The starting design is a nanobody, and the target is an ImmA/IrrE family metallo-endopeptidase from Micrococcales. Structures and binding verdicts alike come from structure prediction; nothing here is measured. Residues are numbered sequentially along each chain.

Target sequence: MFDPWLVLRGQPHIRLEWATLEGRVGETNGVDLIRLDTRLLQVERRCVLTHELVHVAAAHRGCQPVTVERGVRRRCSELLIHVQDLRRELRWARSMGELAAELWVTERVLEDRLTHLTQQERNYLATGETAALTA

Starting nanobody: QVQLVESGGGLVQAGGSLRLSCAASGSISSGADMGWYRQAPGKQRELVAAIESGVITAYADSVKGRFTLSRDNAKNTVYLQMNSLKPEDTAVYYCNVEDKRAYWGQGTQVTVSS

In the model, CDR2 lies on the target's first helix and strand: Glu52, Ser53, Val55 and Ile56 all touch the target's Trp5, Glu52 pairs with its Arg45, and Ala58 rests on its Trp18. From CDR1 and CDR3, Asp33 and Glu98 meet the target's Gln42. Framework residues widen the contact: Tyr37 and Trp104 reach the target's Leu41, Gln44 its Arg39, and Leu47 and Asp61 pair backbone to backbone with its Thr38 and Trp18.

Each mutant is compared with the parent sequence, meaning the best design so far. A mutant predicted to bind better becomes the new parent.

## Ile56 to Arg

If we introduced the Ile56 to Arg mutation in CDR2, should we expect the binder to improve?

No, expect a large decline in predicted binding. In the parent sequence, Ile56 sits against the target's Trp5 and Leu8. With Arg56, the model cannot settle on a placement. A likely reason is that a charged side chain is a poor replacement for a greasy one beside Trp and Leu. The parent stays as it is.

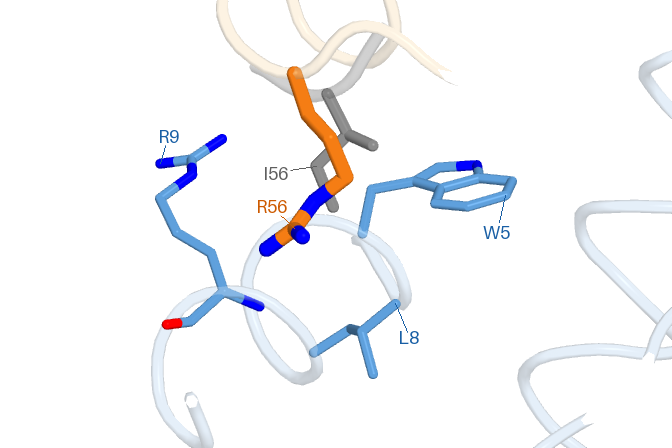
Close-up of Ile56 to Arg, with the old side chain in gray, the new one in orange and the target's Trp5, Leu8 and Arg9 in blue. Here and below, any dashes link polar atoms that lie close in one sampled model; the text goes by what most predictions agree on, which may be fewer bonds.

## Gly31 to Arg with Ile56 to Arg

I'm tempted to drop the double mutant, Gly31 to Arg in CDR1 plus Ile56 to Arg in CDR2, from the panel. Would that mean missing a better binder?

No, drop it; predicted binding declines plainly. Arg31 does gain contacts: its backbone hydrogen-bonds to the target's Gln42, and it covers the target's Trp104, which Gly31 only grazes. But Arg56 keeps Trp5 and loses Leu8, while Ser53 loses its hydrogen bond to the target's Asp3 and Val55 its contact with Arg9. The new CDR1 contacts probably don't repay the losses in CDR2. The parent is unchanged.

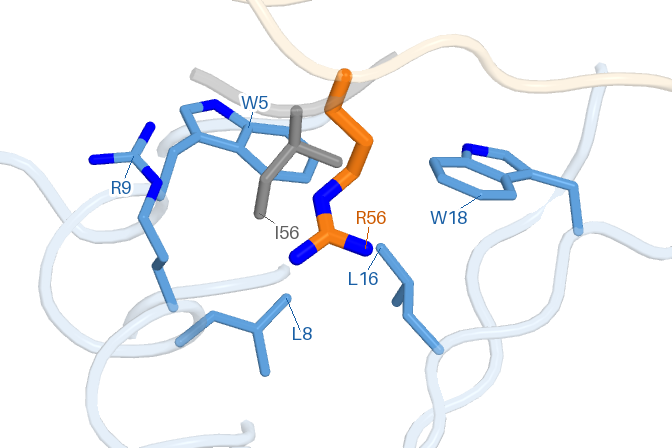
Close-up of Ile56 to Arg in the double mutant, with the target's Trp5, Leu8, Arg9, Leu16 and Trp18.

## Asn96 to Arg

I'm sorry to bother you, but could you say whether Asn96 to Arg, in CDR3, is a favourable change for binding the target?

No, unfavourable, and by a large predicted margin. Asn96 only grazes the target's Gln42, so little direct contact is at stake. Yet with Arg96 the model finds no dependable placement. Perhaps a long, charged side chain is hard to fit here. The parent sequence stands.

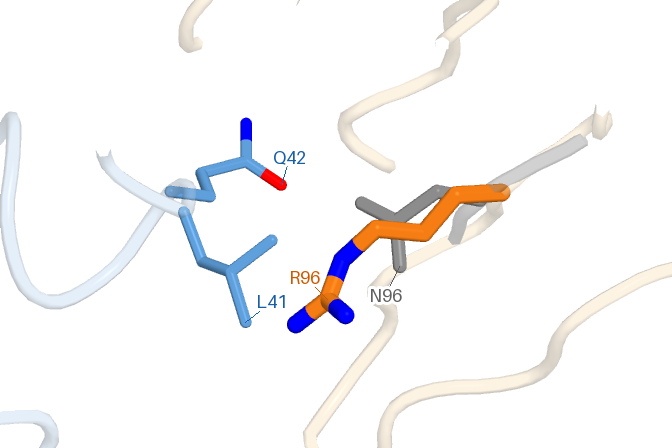
Close-up of Asn96 to Arg, with the target's Leu41 and Gln42.

## Asn96 to Thr

If we introduced Asn96 to Thr at that same CDR3 position, should we expect the binder to improve?

Yes, improvement is expected. The contacts don't explain it: Thr96 has no steady contact with the target, and even the faint touch on Gln42 goes. All we can infer is that a small, uncharged side chain is tolerated here. This mutant becomes the parent sequence, so Thr96 is carried forward.

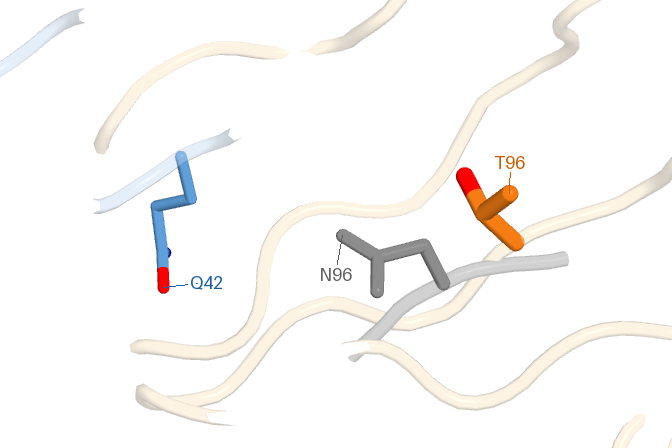
Close-up of Asn96 to Thr, with the target's Gln42.

## Ile56 to Arg, in the Thr96 parent

I'm tempted to drop Ile56 to Arg from the panel now that the parent carries Thr96. Would that mean missing a better binder?

No, drop it; predicted binding again declines by a large margin. Here Ile56 touches the target's Trp5 and Arg9, and with Arg56 the placement is once more unresolved. Alongside the lost greasy contact, a second positive charge near the target's Arg9 may add to the trouble. The parent keeps Ile56.

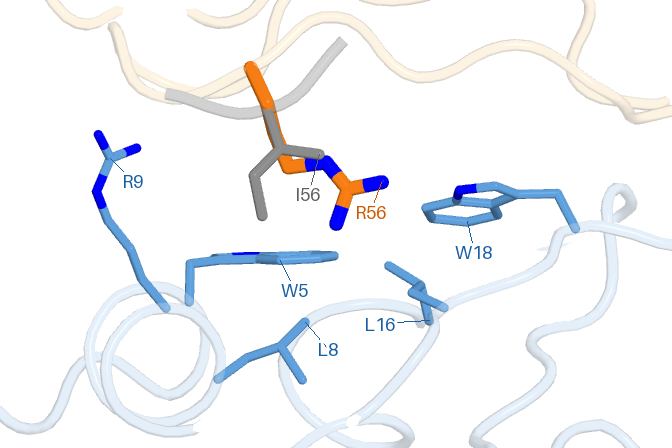
Close-up of Ile56 to Arg in the Thr96 parent, with the target's Trp5, Leu8, Arg9, Leu16 and Trp18.

## Gly31 to Arg

I'm sorry to bother you, but could you say whether Gly31 to Arg, on its own, is a favourable change for binding the target?

Neutral, neither favourable nor harmful by prediction. Gly31, in CDR1, has no side chain to offer and just brushes the target's Gln42. Arg31 lies against the target's Trp104 instead, but Val55 loses its contact with Arg9. The gain and the loss may roughly cancel. The mutation is not carried forward.

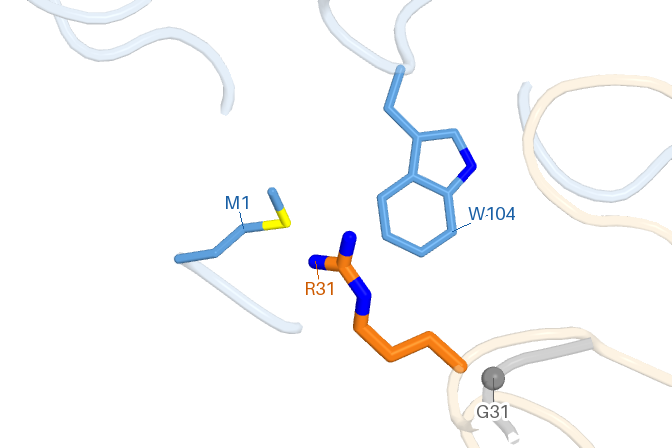
Close-up of Gly31 to Arg, with the target's Met1 and Trp104.

## Asp33 to Arg

If we introduced Asp33 to Arg in CDR1, should we expect the binder to improve?

No, expect a large decline in predicted binding. Asp33 hydrogen-bonds to the target's Gln42 and forms a salt bridge with its Arg45. Arg33 leaves the model without a settled placement. The likely cause is charge: Arg would face Arg45 with a like charge where an opposite one sat. The parent sequence keeps Asp33.

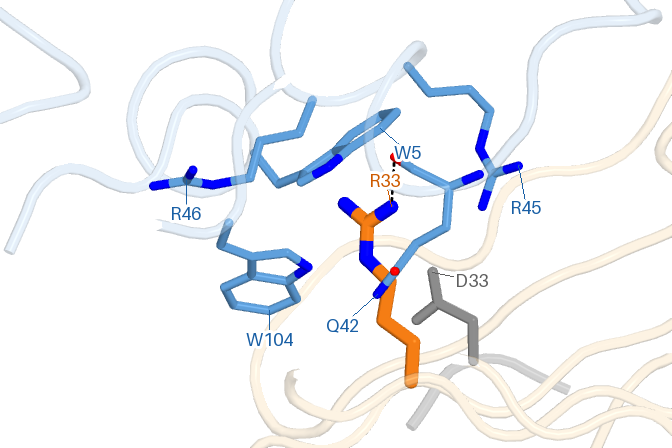
Close-up of Asp33 to Arg, with the target's Trp5, Gln42, Arg45, Arg46 and Trp104.

## Glu98 to Trp

I'm tempted to drop Glu98 to Trp, in CDR3, from the panel. Would that mean missing a better binder?

No, drop it; predicted binding falls by a large margin. Glu98 bonds to the target's Gln42 through both backbone and side chain, and its charge pairs with Arg45. Trp98 still touches Gln42 and adds Val43 and Trp104, but it cannot replace the salt bridge. Nearby, Lys100 gives up Gln42 and Trp104 for a salt bridge with the target's Glu102. Losing the negative charge beside Arg45 probably outweighs the added aromatic surface. The parent is unchanged.

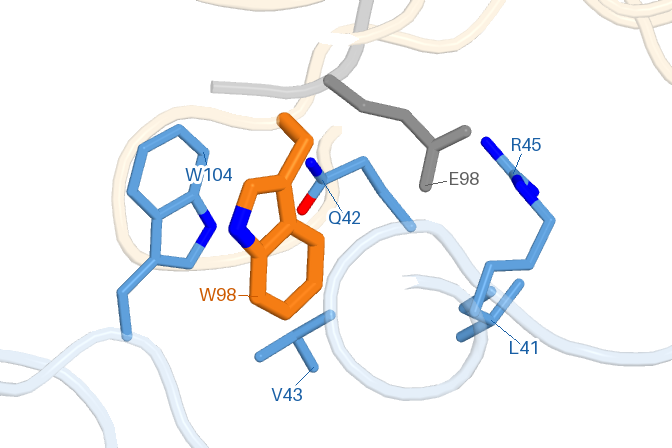
Close-up of Glu98 to Trp, with the target's Leu41, Gln42, Val43, Arg45 and Trp104.

## Glu52 to Asp

I'm sorry to bother you, but could you say whether Glu52 to Asp, in CDR2, is a favourable change for binding the target?

No, unfavourable, with a large predicted decline. Glu52 lies on the target's Trp5 and holds Arg45 in a salt bridge. Asp52 keeps the charge but loses the salt bridge and hardly meets Trp5; next door, Ser53 loses both Asp3 and Trp5. The shorter side chain probably falls short of Arg45. Glu52 stays in the parent.

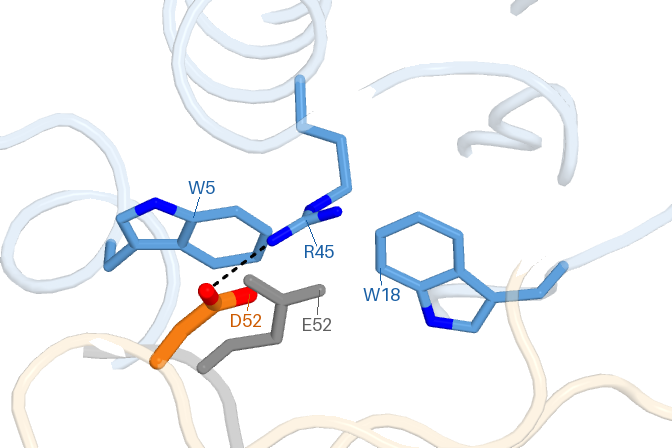
Close-up of Glu52 to Asp, with the target's Trp5, Trp18 and Arg45.

## Gly31 to Asp

If we introduced Gly31 to Asp in CDR1, should we expect the binder to improve?

No, expect a plain decline in predicted binding. Gly31 grazes the target's Gln42, and Asp31 has no lasting contact at all. That is too small a difference to explain the result. Since Arg is neutral at this position, a negative charge may be what is unwelcome, but this is only an inference. The parent keeps Gly31.

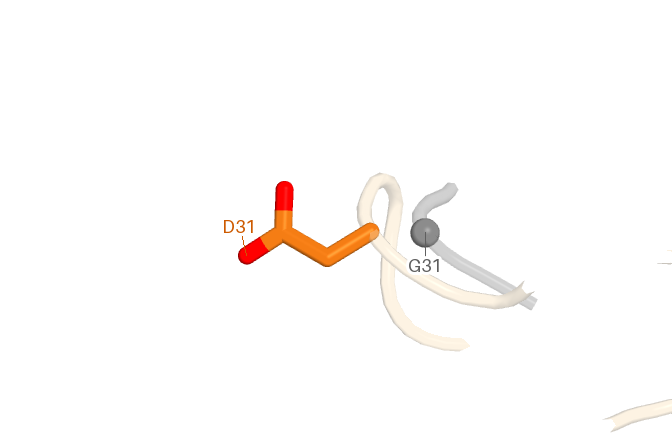
Close-up of Gly31 to Asp, where no target residue is close enough to be drawn.

## Gly31 to Arg with Ala58 to Gly

I'm tempted to drop the double mutant, Gly31 to Arg in CDR1 plus Ala58 to Gly in CDR2, from the panel. Would that mean missing a better binder?

Yes, keep it; it is predicted to bind better. Arg31 again covers the target's Trp104. Gly58 mostly gives up Ala58's contact with the target's Trp18, yet Ala50 and Glu52 now reach that Trp, and Leu47 reaches Arg45. The smaller Gly may make room for these neighbours. Gly31 to Arg alone is neutral, but Ala58 to Gly is never tried alone, so the credit belongs to the pair. Both mutations enter the parent sequence.

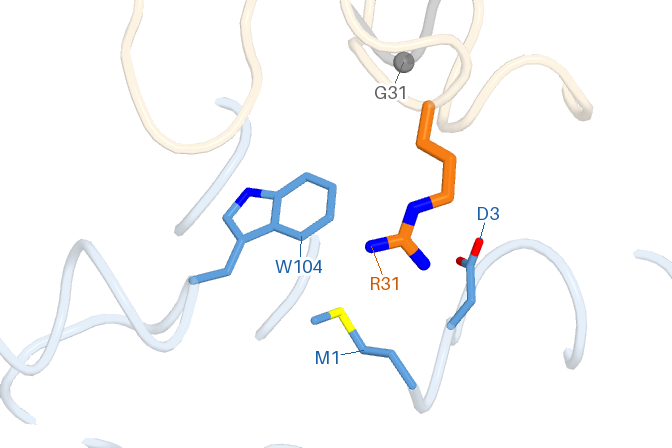
Close-up of Gly31 to Arg in the double mutant, with the target's Met1, Asp3 and Trp104.

## Asp33 to Ser

I'm sorry to bother you, but could you say whether Asp33 to Ser, in CDR1, is a favourable change for binding the target?

Yes, favourable by prediction. Ser33 trades Asp33's salt bridge with the target's Arg45 for a hydrogen bond and stays against Gln42. The backbones of Arg31 and Asp99 also gain hydrogen bonds to Gln42. Perhaps the charge is expendable because Glu52 and Glu98 still pair with Arg45. Ser33 joins the parent sequence.

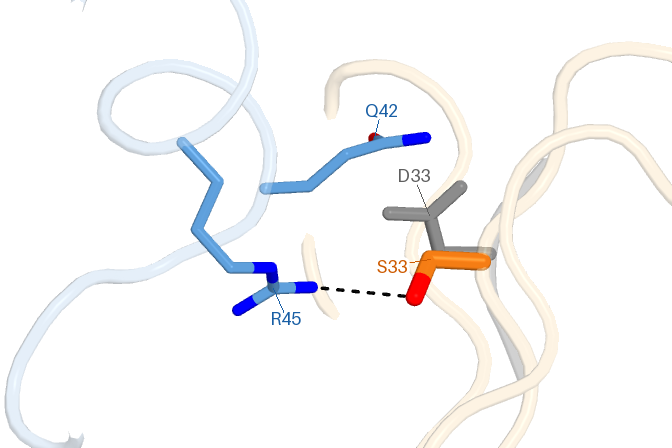
Close-up of Asp33 to Ser, with the target's Gln42 and Arg45.

## Ser53 to Ala with Lys100 to Phe

If we introduced Ser53 to Ala in CDR2 together with Lys100 to Phe in CDR3, should we expect the binder to improve?

No, expect a plain decline in predicted binding. Ala53 keeps the target's Trp5 but loses the hydrogen bond to Asp3. Phe100 keeps Trp104 but loses the backbone bond to Gln42. Arg31, Ser33 and Val55 also lose contacts, with Gln42, Arg45 and Arg9 respectively. Fewer polar contacts plausibly cost binding, but the two mutations can't be judged separately. The parent stays.

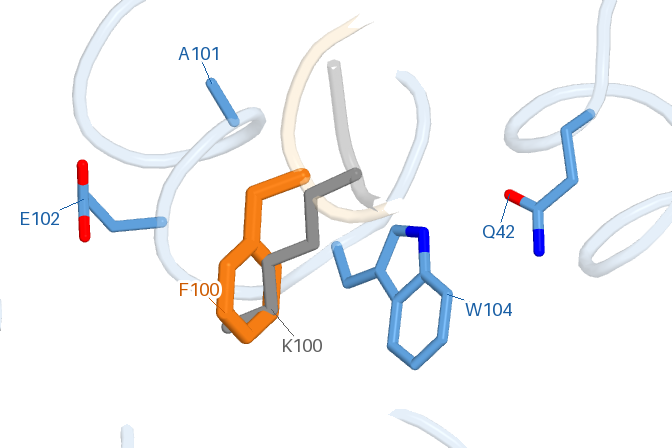
Close-up of Lys100 to Phe in the double mutant, with the target's Gln42, Ala101, Glu102 and Trp104.

## Glu98 to Leu

I'm tempted to drop Glu98 to Leu, in CDR3, from the panel. Would that mean missing a better binder?

No, drop it; predicted binding declines by a large margin. Glu98's bonds to the target's Gln42 and Arg45 vanish, and the binder is modelled in a different pose, with Leu98 against the target's Leu114 and Leu125. Leu has no charge to offer Arg45, which probably weakens the original site. Glu98 remains in the parent.

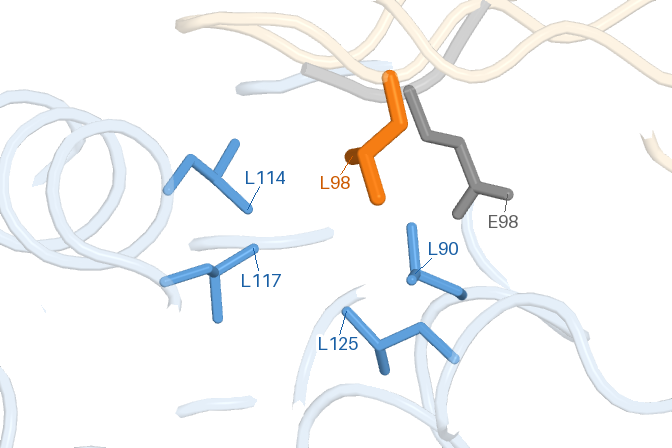
Close-up of Glu98 to Leu, the old binder laid onto the new pose, with the target's Leu90, Leu114, Leu117 and Leu125.

## Glu52 to Gln with Asp99 to His

I'm sorry to bother you, but could you say whether the pair Glu52 to Gln, in CDR2, and Asp99 to His, in CDR3, is a favourable change for binding the target?

No, unfavourable, with a large predicted decline. His99 keeps the backbone bond to the target's Gln42 and adds Trp104. Gln52, however, swaps the Arg45 salt bridge and the contacts with Trp5 and Trp18 for a hydrogen bond to Gln42, and Ser53 loses Asp3 and Trp5. Losing Glu52's charge is the likelier problem, though the pair doesn't prove it. The parent is unchanged.

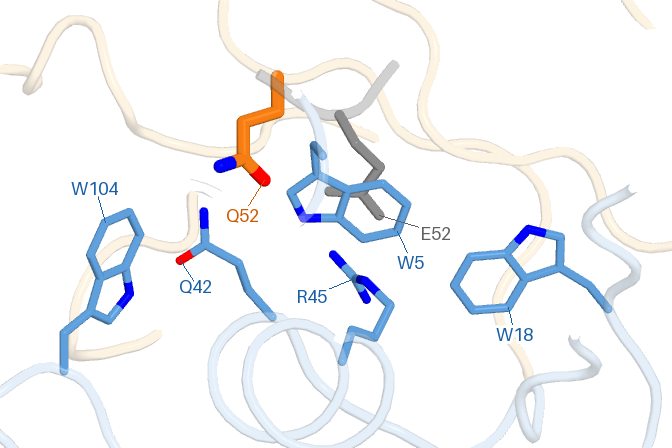
Close-up of Glu52 to Gln in the double mutant, with the target's Trp5, Trp18, Gln42, Arg45 and Trp104.

## Glu52 to Thr

If we introduced Glu52 to Thr in CDR2, should we expect the binder to improve?

No, expect a large decline in predicted binding. Glu52 spans the target's Trp5 and Trp18 and pairs with Arg45; with Thr52, the model reaches no settled placement. Thr is shorter and uncharged, so it cannot form that salt bridge. The parent keeps Glu52.

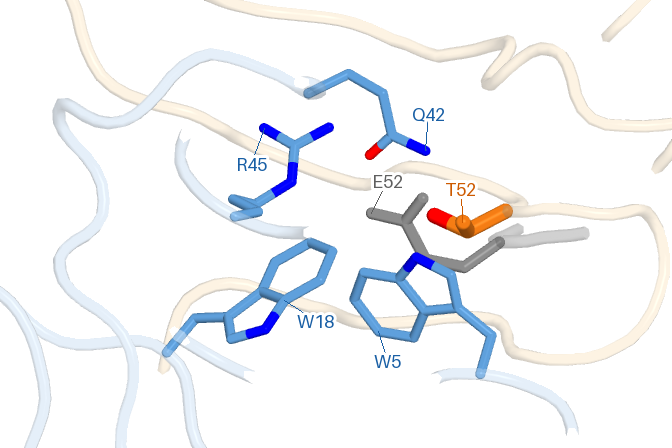
Close-up of Glu52 to Thr, with the target's Trp5, Trp18, Gln42 and Arg45.

## The design that remains

The best design carries Gly31 to Arg, Asp33 to Ser, Ala58 to Gly and Asn96 to Thr, and is predicted to bind far better than the start.

Final nanobody: QVQLVESGGGLVQAGGSLRLSCAASGSISSRASMGWYRQAPGKQRELVAAIESGVITGYADSVKGRFTLSRDNAKNTVYLQMNSLKPEDTAVYYCTVEDKRAYWGQGTQVTVSS

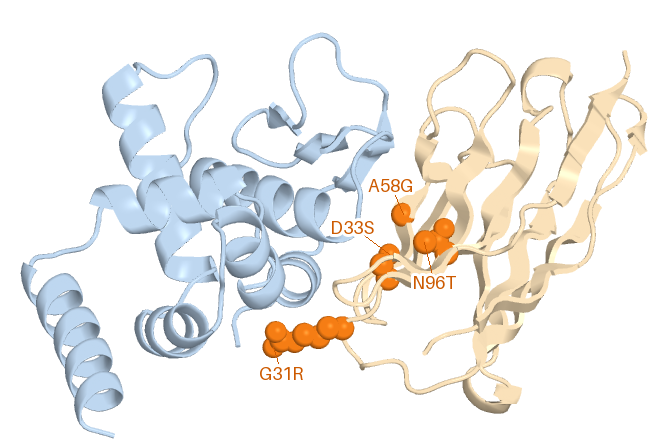
The whole final complex, with the target in pale blue, the binder in pale orange and the side chains that differ from the start as orange spheres.

## What this target wants from a binder

The predictions favor negative charge around the target's Arg45. Keep Glu at binder positions 52 and 98: every replacement tried there comes with a large decline, even Asp at 52. At 33, a small polar Ser is preferred to Asp, and Arg is to be avoided.

Position 56 needs a greasy side chain such as Ile against the target's Trp5; Arg fails there in every setting tried. At 96, Thr is favored and Arg is not, for reasons the contacts leave open. At 31, Arg is acceptable and Asp is not, while the benefit of Gly58 is seen only alongside Arg31.

Ser53 and Lys100 are best left alone, although they are only tested together. Tyr37, Gln44, Leu47, Val55, Asp61 and the binder's own Trp104 also line the modelled interface, but no mutation tests them.